# Mutating a minibinder against ParE

The target was the plasmid stabilization system protein ParE from Eubacteriales, possibly a single domain of it.

Target sequence: MDFDYKVFVTDDAEADLDRFIKYLIEVKMNKQAARNVLDDYDATIERLSIVAGSLKLVDDEDLANLGYRKIRFMKHRYFLLYRVEDDTAIVDAIFHDLQDYENVFKEQHDIH

Starting binder: STKPLHLLVALLNNTDKLKAGETPESIAEMRKAAKDFGLNDEEIDKTVYEVLKGVKNGEETFDIVKKLLKALPALEPVREKFEKQFN

Predicted starting complex, target first:
């Protein structure tokens, strides 16, 4: 079990983060909450760089077979959906806990 | 990287805080976020100056930040993020 990972965040995952931040600023009218979520994201990325290989695979069979794991934010109801290749944790998406992430991600990535 | 998004949110949030009178803390947070983004001291000073000027002139937060992002070439990635998010 490796304890130090490079973290690579895909363009899709950055777009997910952008959408959540936009929502907090424009819909919730709460720039401080947006700042707090970004801080939590940064802390979660740091934690992922240490523990990526130690976290369990997701429950969904198709995504688990592709190597997907998730890591939850420390103070907010978001998580990173990621996989490990060699010494790199690859973050492919960010979801809110209430989203149907298995079906959304499979549709977005044409997973059968 | 989140650096452009982080600076954008810091500028918006701390401009609101400056309007509300939280001056020493808001300046410190903007300076830190700008430094973390990679601005040099001169660019950081200009960033703070443009925000303070806009607040003194009674300008709206989004207009202050939009004008600032156009005035500093080093902030182009932040300006692009602003336009994508809020335009």
């Amino acid at each position: 079990m490796d304890f130090d990972y490079k973290v690579f965040v895909t363009d899709d995952a950055e777009a997910d983060l952008d959408r959540f931040i936009k929502y907090l600023i424009e819909v919730k009218m709460n720039k401080q909450a947006a700042r707090n979520v970004l801080d939590d994201y940064d802390a979660t990325i740091e934690r992922l760089s240490i523990v990526a290989g130690s976290l369990k695979l997701v429950d969904d069979e198709d995504l688990a077979n592709l190597g997907y794991r998730k890591i939850r934010f420390m103070k907010h109801r978001y998580f990173l959906l990621y996989r490990v290749e060699d010494d790199t944790a690859i973050v492919d998406a960010i979801f809110h806990d209430l989203q149907d992430y298995e079906n959304v991600f499979k549709e977005q990535h044409d997973i059968h | 990287s989140t650096k452009p998004l982080h600076l954008l949110v810091a500028l918006l949030n701390n401009t609101d805080k400056l309007k509300a009178g939280e001056t020493p803390e808001s300046i410190a947070e903007m300076r830190k976020a700008a430094k973390d983004f990679g601005l040099n001291d001169e660019e950081i000073d200009k960033t703070v100056y443009e925000v303070l000027k806009g607040v003194k002139n009674g300008e709206e937060t989004f207009d202050i930040v939009k004008k600032l992002l156009k005035a500093l070439p080093a902030l182009e990635p932040v300006r692009e993020k602003f336009e994508k998010q809020f335009n």

All structures and binding effects here are model predictions, so experiments might show something different.

## The binder's termini and helix 4

With T2S, E76Q and Q85L, the first candidate was predicted to bind more strongly than the starting binder. Ser2, in binder helix 1, lay against target Tyr41 and hydrogen-bonded to Asp42 just as threonine had. Position 76, in helix 5, had no stable contact either way. Further along that helix, Leu85 gave up glutamine's hydrogen bond to the backbone of target Asp18, but still leaned on that residue and kept its own backbone bond to Lys22.

No new contact explained the gain, although leucine's preference for helices may have helped. None of the three mutations could be credited alone, and together they became the parent sequence.

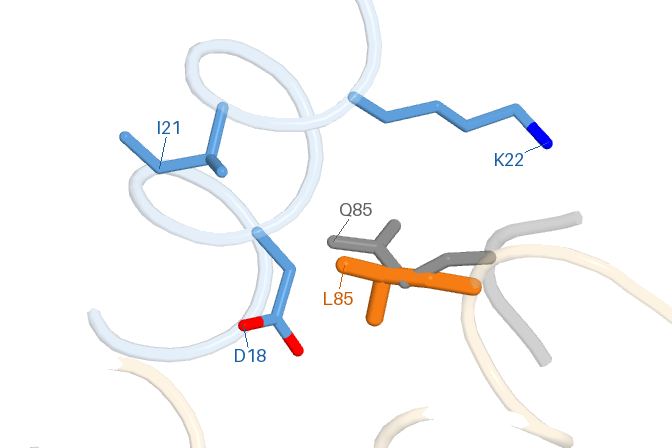
Q85L beside target Asp18, Ile21 and Lys22, with the old side chain in gray, the new one in orange and target residues in blue. Here and below, any dashes link polar atoms that lie close in one sampled model; some don't hold up in repeat predictions, and the text doesn't count them.

For K17A with F62P, predicted binding was far lower than for the parent sequence, and the model could not place the binder reliably. Binder Lys17 had hydrogen-bonded to target Gln32, which alanine's methyl group cannot do. Phe62, in helix 4, had rested against target Lys31. Proline removes that ring and can disturb a helix, so either lost contacts or a damaged fold could have been responsible. Both were discarded.

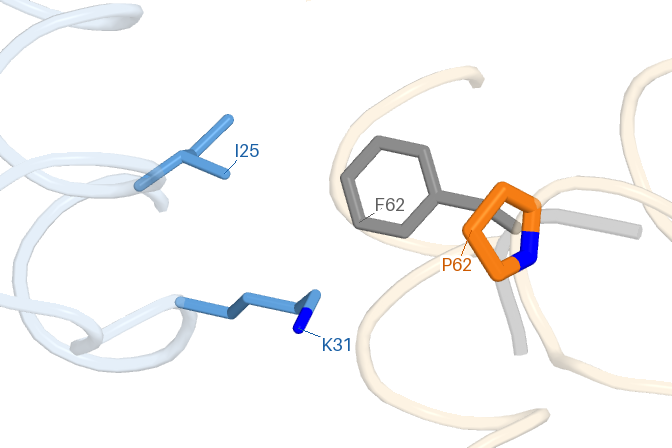
F62P with target Ile25 and Lys31.

F86Y was evaluated next and gave a much looser predicted binder, so Phe86 stayed. At the end of binder helix 5, phenylalanine had sat against target Ile25 and Glu26. Tyrosine touched Lys22 and Glu26 instead. The extra hydroxyl needs room and a polar partner, and it probably drew the ring away from its hydrophobic contact with Ile25.

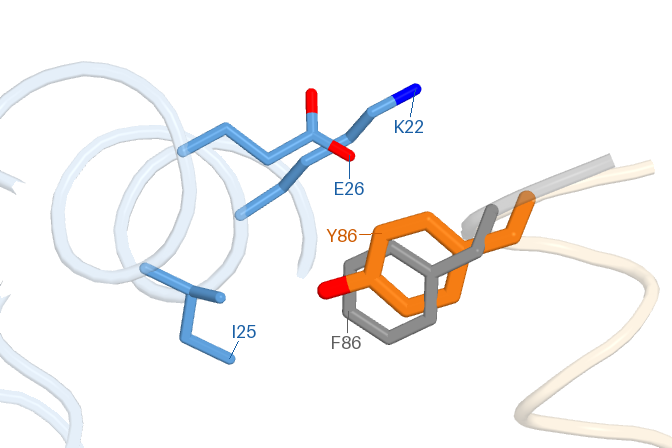
F86Y among target Lys22, Ile25 and Glu26.

## Position 6 and the supporting helices

Given H6Q, the binder was expected to hold the target far more strongly. His6, in helix 1, had touched target Leu38 and hydrogen-bonded to Asp39. Glutamine kept the Leu38 contact and bonded instead to Asp42 and the Leu38 backbone. Its flexible side chain ends in an amide that can both donate and accept hydrogen bonds, and it plausibly met these partners more easily than a rigid ring could. Gln6 joined the parent sequence.

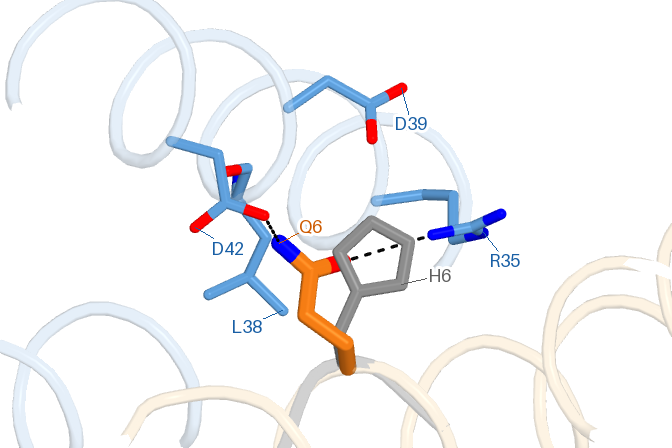
H6Q with target Arg35, Leu38, Asp39 and Asp42.

For L52K plus I64A, computed binding was higher, and both were carried forward. Neither binder position, 52 in helix 3 or 64 in helix 4, had a lasting contact with the target before or after, so the contacts did not explain this result. Replacing these hydrophobic side chains may have changed how the binder's helices settled together.

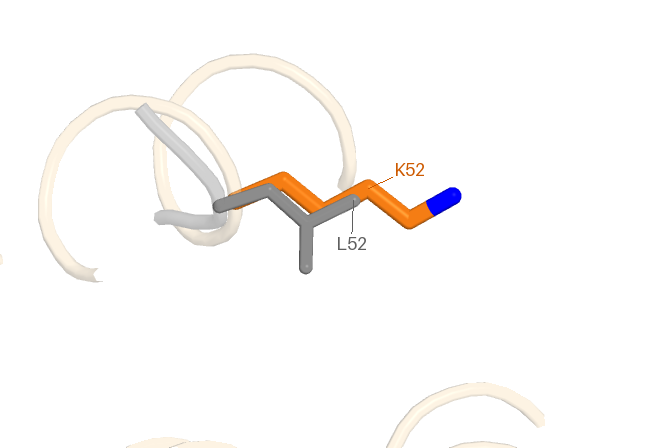
L52K on the binder, with no target residue close enough to be drawn.

## Around target Gln32, and sites away from it

The next candidate carried N13H and was predicted to be about as tight a binder as the parent sequence. Asn13, in binder helix 1, had nestled against target Lys31 and Gln32, hydrogen-bonding to both the side chain and backbone of Gln32. Histidine touched the same residues and Arg35 too, but lost those bonds, and binder Lys17 also let go of Gln32.

Elsewhere, binder Gln6 gained a hydrogen bond to target Asp39, and binder Glu29 formed a salt bridge with Arg35, a pairing also seen in the starting complex. Gains and losses apparently cancelled, and Asn13 was retained.

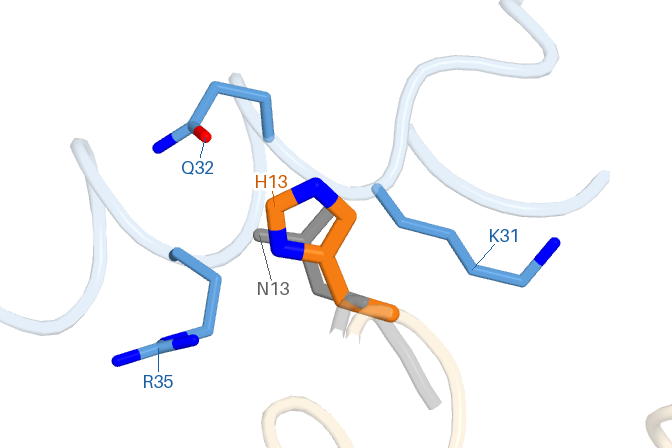
N13H next to target Lys31, Gln32 and Arg35.

When the binder took N13M and E29K, it was predicted to bind far less strongly, and no dependable complex emerged. Methionine could not reproduce asparagine's bonds to target Gln32, though histidine had shown that losing them could be tolerated. Glu29, in binder helix 2, had no persistent contact in the parent sequence, but it could reach target Arg35, so a lysine there may have been repelled. The two effects could not be separated, and neither mutation was kept.

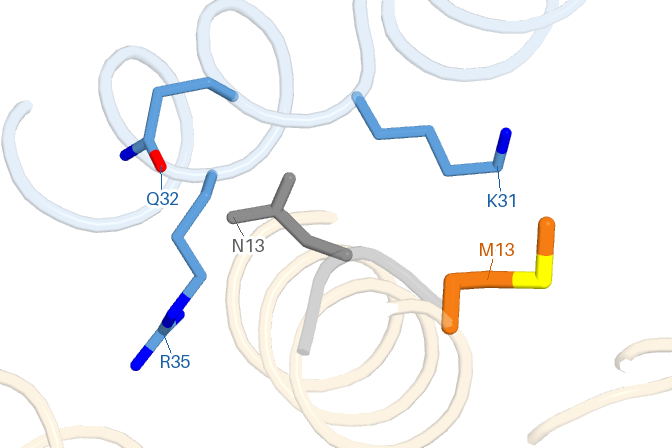
N13M near target Lys31, Gln32 and Arg35, with the variant overlaid on the parent sequence's pose.

For A71S, modelled binding held roughly steady. This position in binder helix 4 did not engage the target as either alanine or serine, and the small added hydroxyl seemed to matter little. The parent sequence stayed as it was.

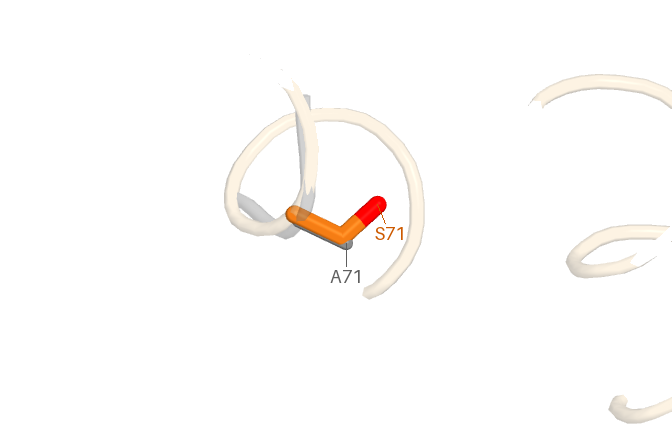
A71S on the binder, with no target residue near enough to show.

Combining N13H, A71S and N87G also produced a binder predicted to be about as tight as the parent sequence. His13 again touched target Lys31, Gln32 and Arg35, and binder positions 13 and 17 again lost their bonds to Gln32. The links from binder Gln6 to target Asp39 and from binder Glu29 to target Arg35 reappeared. Position 71 and the binder's terminal residue 87 stayed clear of the interface. The candidate essentially repeated N13H alone and was not adopted.

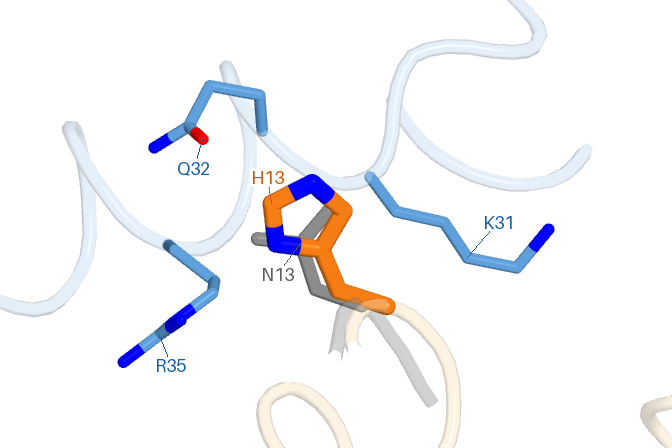
N13H in the combined candidate, with target Lys31, Gln32 and Arg35.

## The hydrophobic face of helix 1

Mutated by L5A and N13K, the binder was expected to bind much less strongly, and its placement became uncertain. Binder Leu5 had fitted against target Leu17, Ile21 and Leu38, a hydrophobic patch that alanine is probably too short to cover. Lys13 replaced the amide that bonded to target Gln32 with a positive charge close to Lys31 and Arg35. Either could have hurt, and both were dropped.

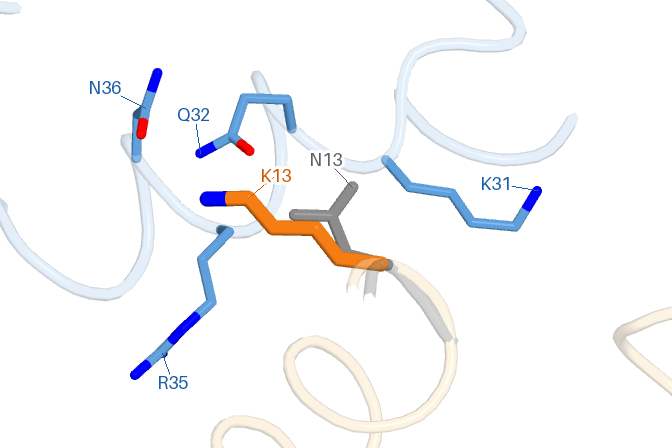
N13K with target Lys31, Gln32, Arg35 and Asn36, the variant superimposed on the parent sequence's pose.

For L5E, V9T and N13L together, predicted binding was far lower. Binder Glu5 kept target Leu38 but lost Leu17 and Ile21. Val9 had touched target Ile25, Ala34, Arg35 and Leu38, and threonine, similar in shape but more polar, lost Ile25. Leu13 lay along target Lys31, Gln32 and Arg35 without asparagine's hydrogen bonds. Binder Ala10 also parted from target Arg35, and binder Lys17 from Gln32.

The candidate had put polar groups against a greasy surface and a greasy group where hydrogen bonds had been. That mismatch was a likely cause, though no single mutation could be blamed, and the set was rejected.

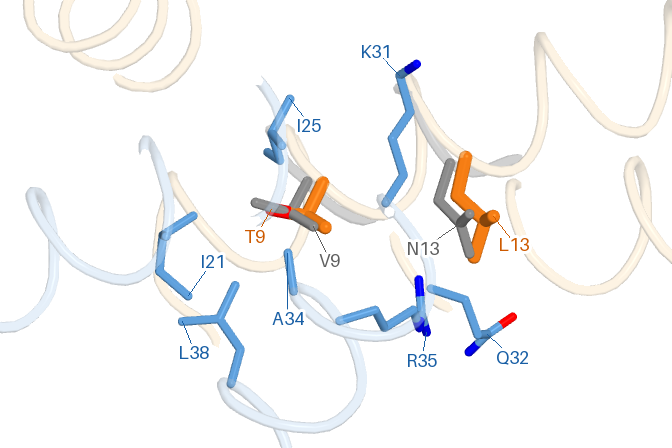
V9T and N13L facing target Ile21, Ile25, Lys31, Gln32, Ala34, Arg35 and Leu38.

A candidate with L5Y, Q6F and K81N came out as a far looser predicted binder, with no trustworthy binding mode. Tyrosine may have fitted poorly in the patch that binder Leu5 occupied, and Phe6 could not supply glutamine's hydrogen bond to target Asp42. In binder helix 5, Lys81 had lain against target Asp18 and formed salt bridges with it and Glu14, which short, neutral asparagine cannot do. The parent sequence was unchanged.

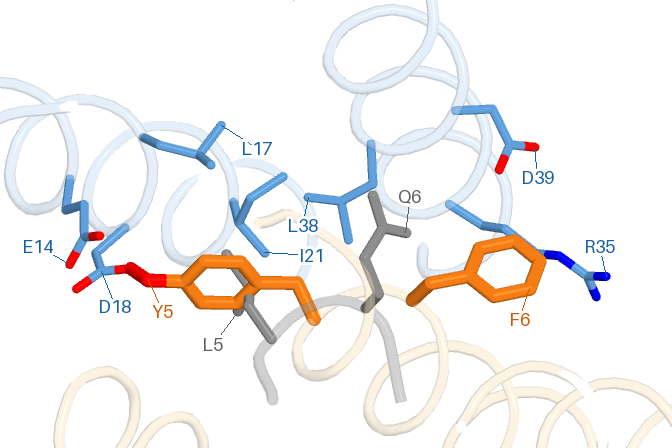
L5Y and Q6F with target Glu14, Leu17, Asp18, Ile21, Arg35, Leu38 and Asp39.

## Where helices 1 and 5 meet the target

With L5E and L85N, the binder was predicted to bind far less strongly, and the model settled on no convincing arrangement. Glutamate again put a charge where binder Leu5 had met the target's hydrophobic patch. Asn85 offered less nonpolar surface than leucine had laid against target Asp18, and asparagine is also less comfortable in a helix. L5E had now appeared in two poor candidates, but never alone. Neither mutation went forward.

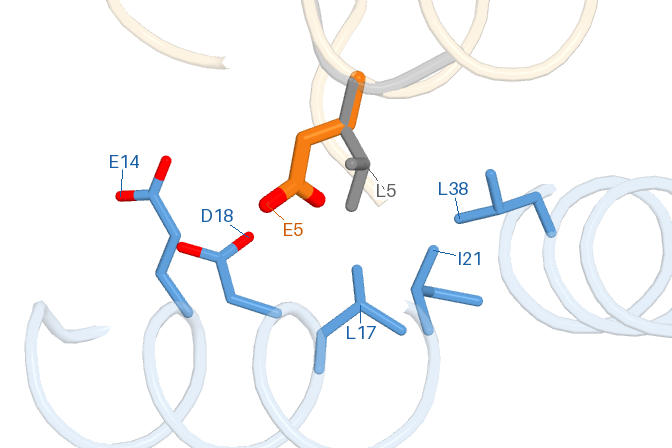
L5E near target Glu14, Leu17, Asp18, Ile21 and Leu38, with the variant laid over the parent sequence's pose.

For L85D alone, computed binding was far lower, again without a reliable complex. Binder Leu85 had rested on target Asp18 while its backbone bonded to Lys22. Aspartate would bring a negative charge right beside Asp18, so repulsion was a reasonable explanation, perhaps compounded by a weaker helix. Leucine stayed.

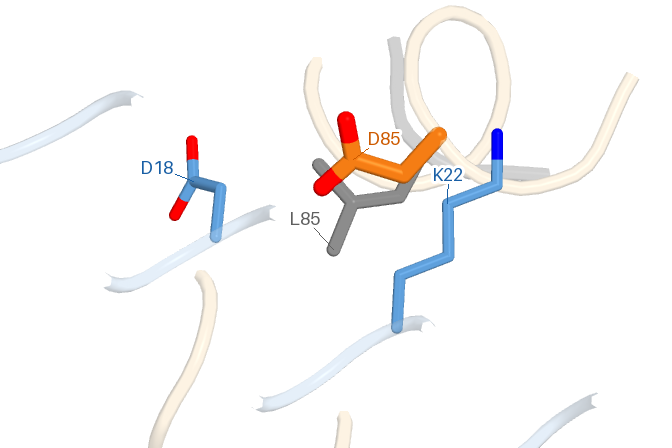
L85D beside target Asp18 and Lys22.

Evaluating L5V with V9K gave a much looser predicted binder whose position on the target was unresolved. Valine is hydrophobic but shorter than binder Leu5, and may not have reached across target Leu17, Ile21 and Leu38. Lys9 put a long, charged side chain where valine had fitted among target Ile25, Ala34 and Leu38, next to positive Arg35. Both were set aside.

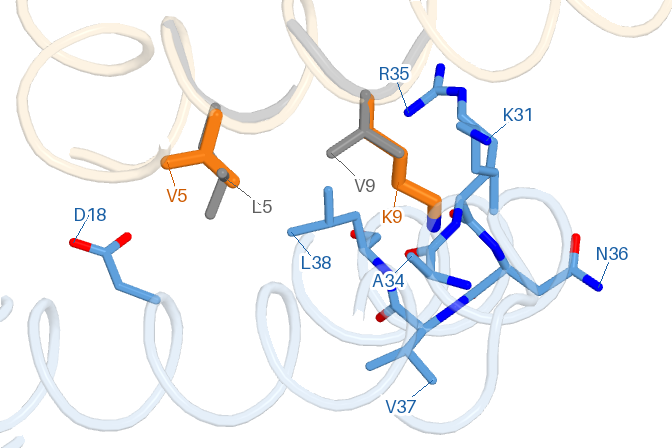
V9K and L5V with target Asp18, Lys31, Ala34, Arg35, Asn36, Val37 and Leu38, the variant placed on the parent sequence's pose.

Changed by K84V, the binder was expected to bind about as strongly as the parent sequence. Lys84, in helix 5, had formed a salt bridge with target Asp18, whereas valine only grazed it. The bridge seemed dispensable, perhaps because binder Lys81 already paired with the same aspartate. With no gain, Lys84 was kept.

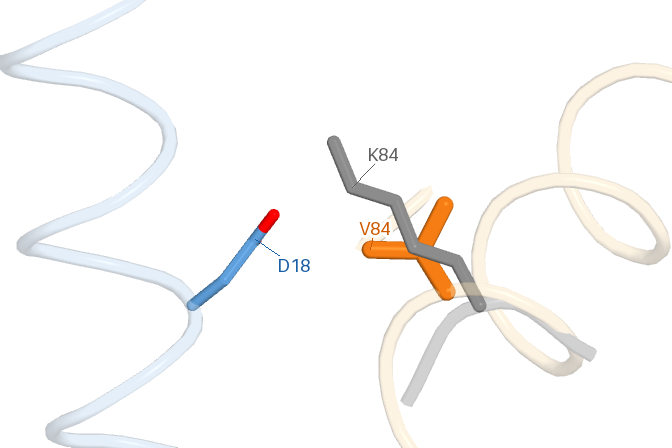
K84V next to target Asp18.

## What ParE wants from a binder

The best design carried T2S, H6Q, L52K, I64A, E76Q and Q85L. It had a confidently modelled interface and was predicted to bind far better than the starting binder.

Final sequence: SSKPLQLLVALLNNTDKLKAGETPESIAEMRKAAKDFGLNDEEIDKTVYEVKKGVKNGEETFDAVKKLLKALPALQPVREKFEKLFN

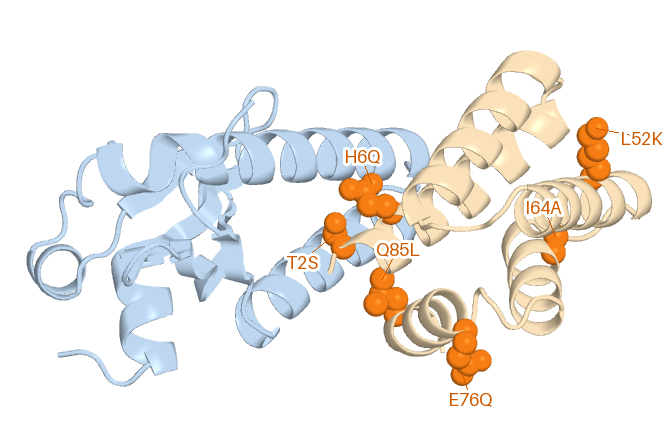
The whole final complex, with the target in pale blue, the binder in pale orange and side chains that differ from the start as orange spheres.

The predictions favored a hydrophobic centre on binder helix 1, with Leu5 against target Leu17, Ile21 and Leu38, and Val9 against Ile25, Ala34 and Leu38. Every candidate that altered Leu5 or Val9 fared far worse, though always with other mutations present. Around that centre they favored polar partners. Glutamine at binder position 6, bonding to target Asp42, was the clearest single improvement. At position 13, asparagine or histidine suited the surface around target Gln32. Binder Asp16 paired with target Lys31, which Leu12 and Phe62 also touched, and binder Lys17 bonded to Gln32.

On helix 5, the predictions favored an uncharged residue such as leucine at 85 and phenylalanine at 86 against target Ile25. Binder Lys81 complemented the acidic Glu14 and Asp18, while Lys84 was replaceable. The clearest things to avoid were aspartate at 85 and tyrosine at 86. On the weaker evidence of combined mutations, the predictions also argued against charged or differently sized side chains at 5 and 9, lysine, methionine or leucine at 13, and proline at 62.